User: How can a nanobody grip a mostly helical surface where oily side chains lie beside charged ones and stretches of loop? The target is an RsaL-like HTH domain-containing protein from Betaproteobacteria.

Target sequence: MGQAQQITQQDALAPDVLRTFRKKQRESQSRFWSRFGVTQSRGSRFEMGTEMPPTVAILIKLYFAGVITDRDLGGIHWQVIQGD

Starting nanobody: EVQLVESGGGLVQPGGSLTLSCAASGFTFITYIMAWYRQAPGKKRELVAGISLVRITTYMDSVKGRFTISRDNAKNSVYLQMNSLRAEDTAVYYCARMEPGTAVREENFDSWGQGTLVTVSS

Structure prediction before any mutation:
């Protein structure tokens, strides 16, 4: 059943948690960040401390809370979201 | 080796308080979802509270407002503050870990402590 937790900007992810998790999983920045619709270059900047847009931050927090899964994210087509 | 060691259980009267602790070792603690489960005699084990890598918390409905989960990443420890205890809270309480990427469900926790007994009795 659904979670009652409210995600706020005050709970924004620390860059060291992101890097530590990605490196533990032995994932490239491209592979890790693409699950959230984020390019390698933007992901690299987030790992260096650039503030994430709220939508990206919320998505990652839901992922780290176990609310959304790799299967959920793997079923979404991100081409519609990004226009470079 | 991965170890999760619970402590702080005991006998308490209804309305009382206890703090449970879980000392973790042998893994990269900051990258894991941590949770407390409990199992009363003759009942299935149930999720009490969980806390994510970024301290987002969740609680079962019957403990909201009474229990607080927290983590101290410097001490590799998870805590469960239990207030306003009731007889129905009597159970063995287990600390457990899981990686993000799958749903928070009992079968996805890959390591468990041995448990600490909490008894709420007058």
């Amino acid at each position: 059943m659904g979670q009652a937790q409210q995600i706020t900007q005050q709970d924004a992810l620390a860059p060291d948690v992101l890097r530590t998790f990605r490196k533990k999983q032995r994932e490239s920045q491209s592979r890790f960040w693409s699950r959230f619709g984020v390019t390698q270059s933007r992901g690299s900047r987030f790992e260096m401390g650039t503030e994430m847009p709220p939508t990206v931050a919320i998505l990652i927090k839901l992922y780290f809370a176990g609310v959304i899964t790799d299967r959920d994210l793997g079923g979404i087509h991100w081409q519609v979201i990004q226009g470079d | 080796e991965v170890q999760l060691v619970e402590s702080g259980g005991g006998l308490v009267q209804p309305g009382g308080s206890l703090t449970l602790s879980c000392a973790a070792s042998g893994f990269t603690f900051i990258t894991y979802i941590m949770a407390w489960y409990r199992q009363a005699p003759g009942k299935k084990r149930e999720l009490v509270a969980g806390i994510s890598l970024v301290r987002i918390t969740t609680y079962m409905d019957s403990v909201k407002g009474r229990f607080t989960i927290s983590r101290d990443n410097a001490k590799n420890s998870v805590y469960l503050q239990m207030n306003s205890l009731r007889a129905e809270d009597t159970a063995v309480y287990y600390c457990a870990r899981m990686e993000p990427g799958t749903a928070v469900r009992e079968e996805n926790f890959d390591s468990w402590g041995q448990g600490t007994l909490v008894t709420v009795s007058s």

Model: It has to cover nonpolar target residues such as V17, F21 and F64 while leaving polar neighbours such as K24 and D70 with partners or water. All structures and outcomes here come from computation, with no experimental measurement. Numbering is sequential along each chain and follows no antibody scheme.

User: What does I56T do in the binder's CDR2?

Model: It is expected to help. I56 rests against target K61, whereas the smaller threonine meets target A65. Binder L53 also gains target F21, and binder V104 forms a backbone hydrogen bond with target G66, so the benefit may come from the interface settling differently. This mutant becomes the incumbent, the best design so far and the base for further substitutions.

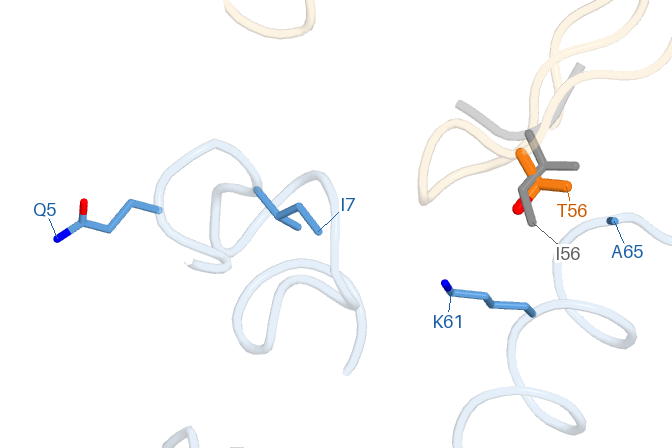
I56T near target K61 and A65, with the old side chain gray, the new one orange and target residues blue. Throughout, dashed lines are the polar contacts of just the one model drawn; only those that persist from model to model count as bonds in the text.

User: And I33T/G101S, in CDR1 and CDR3?

Model: The predicted effect is negative. Binder position 33 keeps only a glancing contact with target F64, and S101 lacks the backbone hydrogen bond that G101 makes to target D70. Contacts with target Q25, Y63 and A65 also go. Either substitution could be responsible.

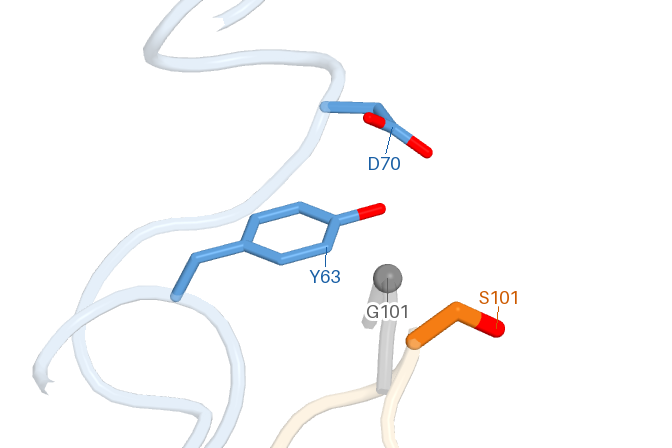
G101S beside target Y63 and D70.

User: What about R55H/E99D, in CDR2 and CDR3?

Model: The pair is predicted to be neutral, so the incumbent stays. The binder gives up hydrogen bonds to target Q10, Q25 and G66, but the shorter D99 retains the salt bridge to target K24. New contacts from binder T31 to target K24 and binder V54 to target K61 may compensate.

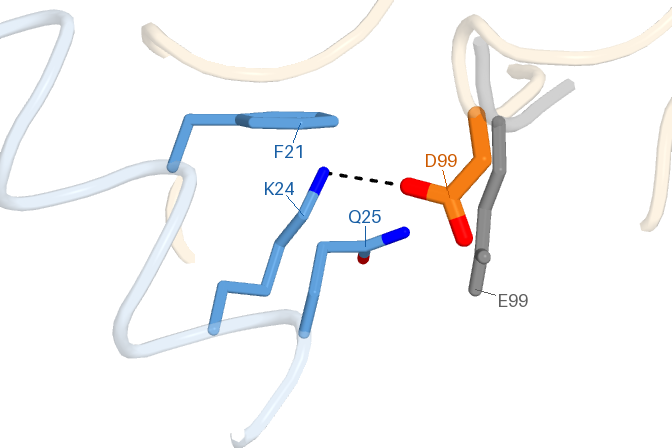
E99D with target F21, K24 and Q25.

User: How does V104P fare in CDR3?

Model: It is expected to hurt. Proline still lies against target G66, but the backbone hydrogen bond to it disappears, as does the bond from binder E99 to target Q25. Proline has no amide hydrogen and restricts the backbone, either of which could explain this.

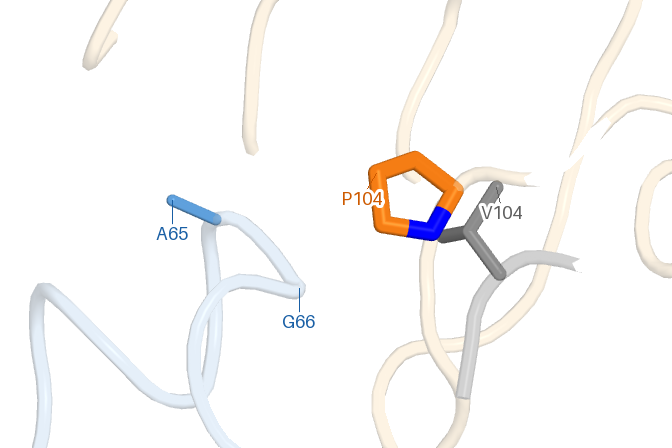
V104P next to target A65 and G66.

User: What happens with Y32G in CDR1?

Model: It is predicted to be strongly deleterious. The tyrosine lies along target K24 and hydrogen-bonds to it, while glycine makes no lasting contact. Binder T31 also loses its bond to that lysine, and binder R97 now sits near it, suggesting that a good partner gives way to charge repulsion.

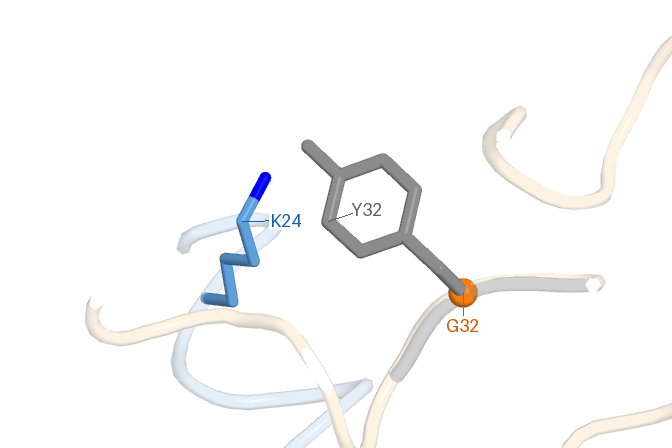
Y32G beside target K24.

User: And P100S in CDR3?

Model: The predicted effect is strongly negative. P100 nestles among the target's aromatic F21, Y63 and F64. The mutant cannot be placed reliably, so its contacts are unknown, but serine plausibly sacrifices both nonpolar surface and loop rigidity.

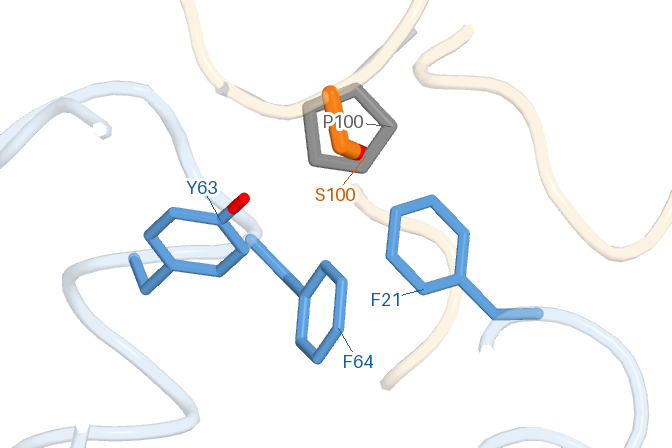
P100S with target F21, Y63 and F64.

User: What comes of G101H/A103L, in the same loop?

Model: Together they are expected to hurt badly. H101 reaches target F21 and Y63, and L103 meets target V67 and T69 where alanine only skimmed the surface. However, the backbone bond to target D70 goes, and binder P100 leaves target Y63. The added bulk apparently cannot repay those losses.

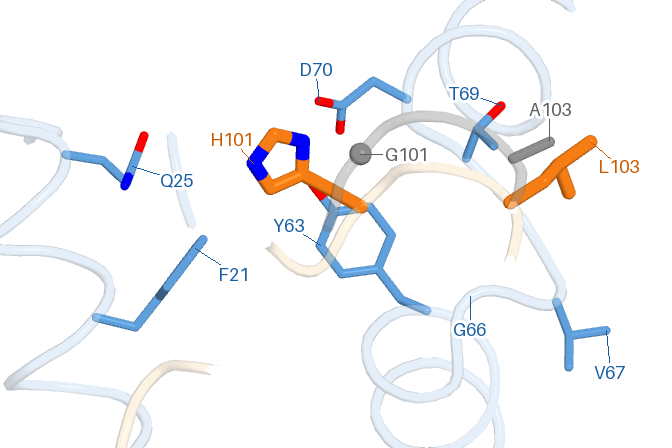
G101H/A103L among target F21, Y63, V67, T69 and D70.

User: And G101K alone?

Model: This is predicted to be highly deleterious. No dependable arrangement emerges to replace the one in which G101 bonds to the backbone of target D70. That close approach may need glycine's small size or its unusual backbone freedom.

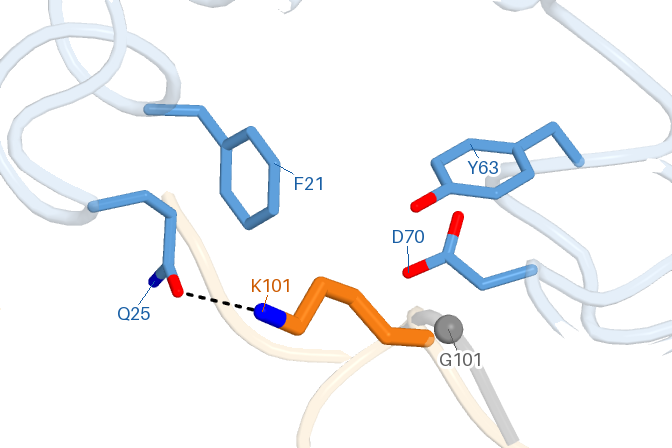
G101K near target F21, Q25, Y63 and D70.

User: What does I30H do in CDR1?

Model: Its predicted effect is negative. Histidine keeps isoleucine's contact with target T20 and adds target V17, so the contacts alone do not explain the result.

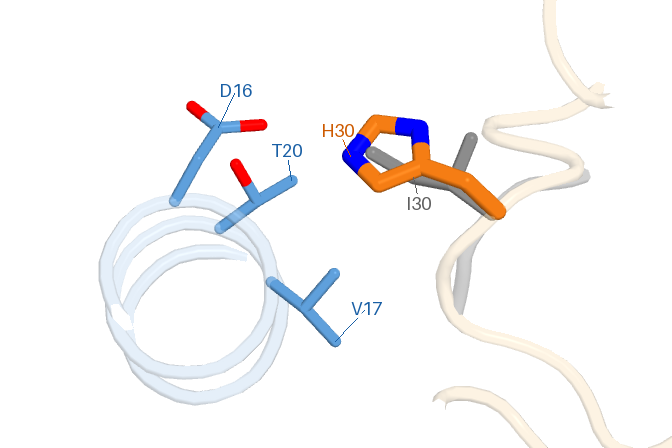
I30H alongside target D16, V17 and T20.

User: How about S52A/A103K, in CDR2 and CDR3?

Model: This mutant is expected to hurt considerably. In the incumbent, S52 sits against target A65, and A103 grazes target G66 and T69. The mutant's placement is too uncertain to say whether the lost hydroxyl or the long, charged lysine matters more.

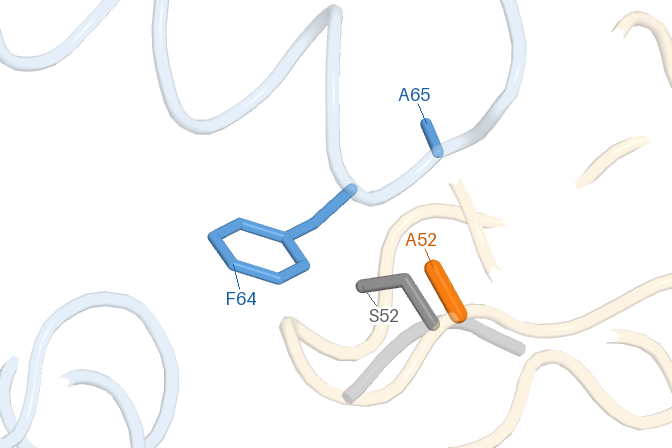
S52A beside target F64 and A65.

User: And S52Y/G101W?

Model: The predicted effect is again strongly negative, with no trustworthy model of the complex. Large rings replace small residues that approach target A65 and D70, so crowding is a reasonable guess.

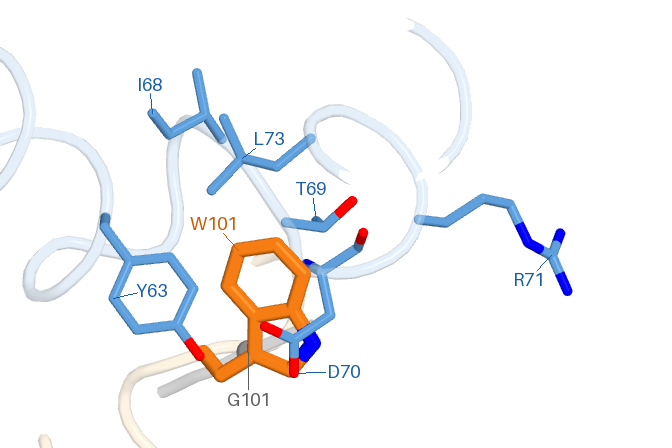
G101W, with the mutant laid onto the incumbent's pose, near target Y63, T69 and D70.

User: What about S52F/G101S?

Model: It is predicted to be severely deleterious. The same contacts with target A65 and D70 are at stake, and the mutant's position is unresolved. Every mutant that replaces binder G101 fares poorly, so the phenylalanine's own share is unclear.

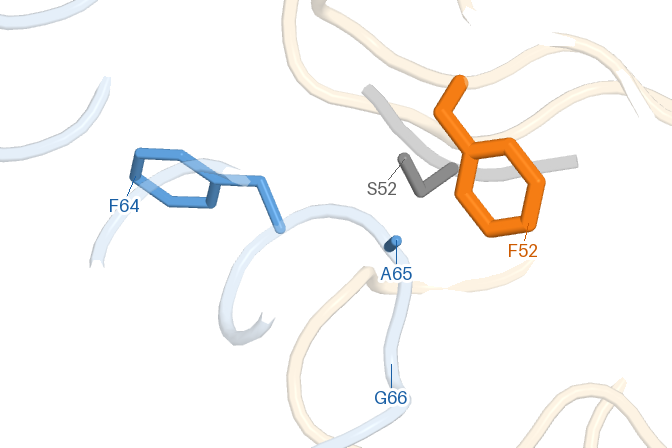
S52F with target F64, A65 and G66.

User: What follows from M98R/T102Q in CDR3?

Model: The pair is expected to hurt. R98 hydrogen-bonds to the backbone of target A65, where methionine had no stable contact, and binder position 102 still only brushes target G66 and T69. Binder V54 gains target K61, but the binder loses its S52 contact with target A65 and its bonds to target Q25 and G66. Those losses seem to outweigh the gains.

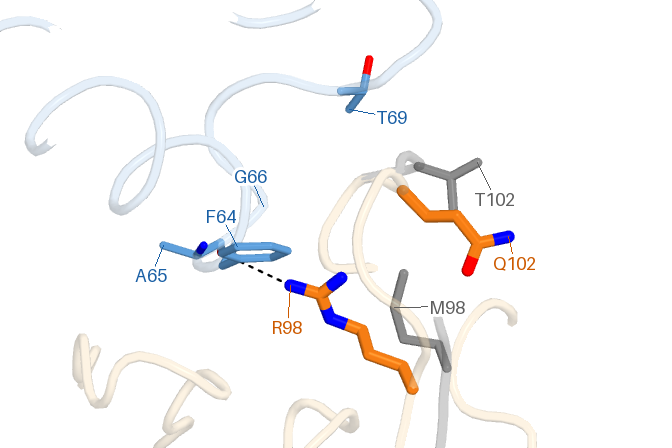
M98R/T102Q near target F64, A65, G66 and T69.

User: And I33Y/T102Q?

Model: This is predicted to be strongly beneficial, and it becomes the incumbent. Y33 lies against target A65, whereas isoleucine met target F64, and Q102 only skims target G66 and T69. Binder S52, E99 and P100 lose contacts with target A65, Q25 and Y63, respectively, so the contacts do not readily explain the gain. A broad ring may cover the small alanine well, but neither substitution is tested alone.

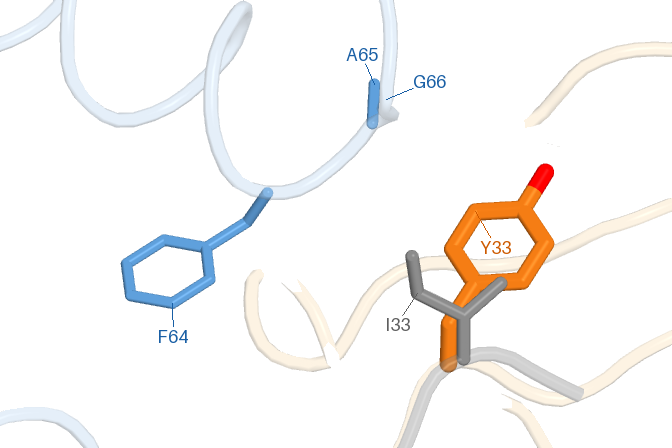
I33Y beside target F64, A65 and G66.

User: What does R55L/T56I do in CDR2?

Model: Its predicted effect is negative. L55 loses arginine's faint contact with target Q10, while I56 touches target K61 as well as A65. This agrees with the earlier preference for threonine at binder position 56, though R55L may contribute.

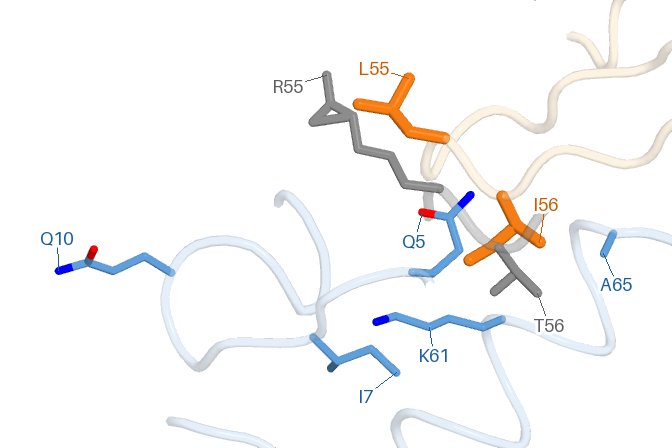
R55L/T56I with target Q10, K61 and A65.

User: How does L53Q fare in that loop?

Model: It is expected to hurt greatly. Leucine spans target V17, F21 and F64, whereas glutamine keeps only F64. A polar amide is probably a poor match for this oily patch, which offers little to replace its hydrogen bonds to water.

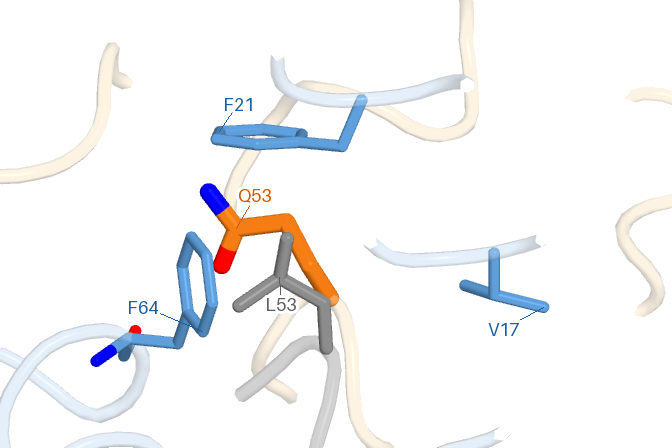
L53Q among target V17, F21 and F64.

User: And T31R in CDR1?

Model: The predicted effect is strongly negative. Threonine fits against target T20, F21 and K24. Arginine gains a hydrogen bond to target Q25, and binder T28 reaches target K24, but the arginine misses target T20. Its length and its positive charge beside the lysine may both be costly.

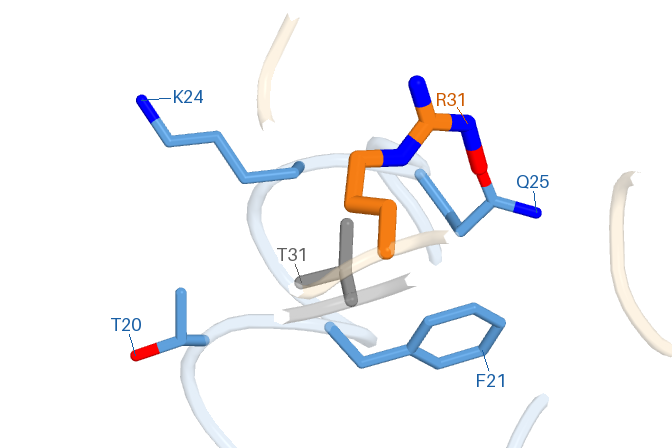
T31R near target T20, F21, K24 and Q25.

User: Which design comes out best overall?

Model: The one carrying I33Y/T56/Q102 at the three changed positions, that is, I33Y/I56T/T102Q relative to the start. Together these are expected to help greatly, although the modelled interface is only moderately certain.

Final nanobody: EVQLVESGGGLVQPGGSLTLSCAASGFTFITYYMAWYRQAPGKKRELVAGISLVRTTTYMDSVKGRFTISRDNAKNSVYLQMNSLRAEDTAVYYCARMEPGQAVREENFDSWGQGTLVTVSS

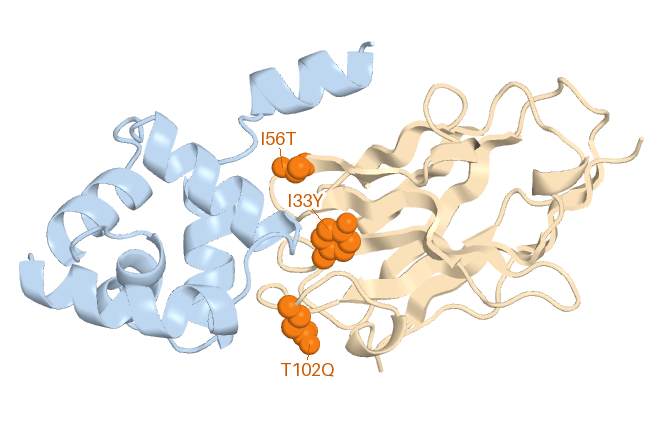
The final complex, with the target pale blue, the binder pale orange and side chains that differ from the start as orange spheres.

User: What does this target want from a binder?

Model: The predictions favor a nonpolar core, with binder L53 and P100 covering target F21 and F64 and the leucine also reaching target V17. Beside it, they favor glycine at binder position 101, bonding backbone to backbone with target D70. Around target T20 and K24, they prefer the binder's aliphatic I30, compact T31 and aromatic, hydrogen-bonding Y32. Near target A65, they favor a small threonine at binder position 56 and tyrosine at 33, the latter supported only together with Q102.

They disfavor polar replacements in the core, a side chain at binder position 101, proline at 104 and positive charge close to target K24. Keeping binder S52 looks prudent, though it never changes alone. Extra contacts that come at the cost of backbone hydrogen bonds to the target are generally not expected to help.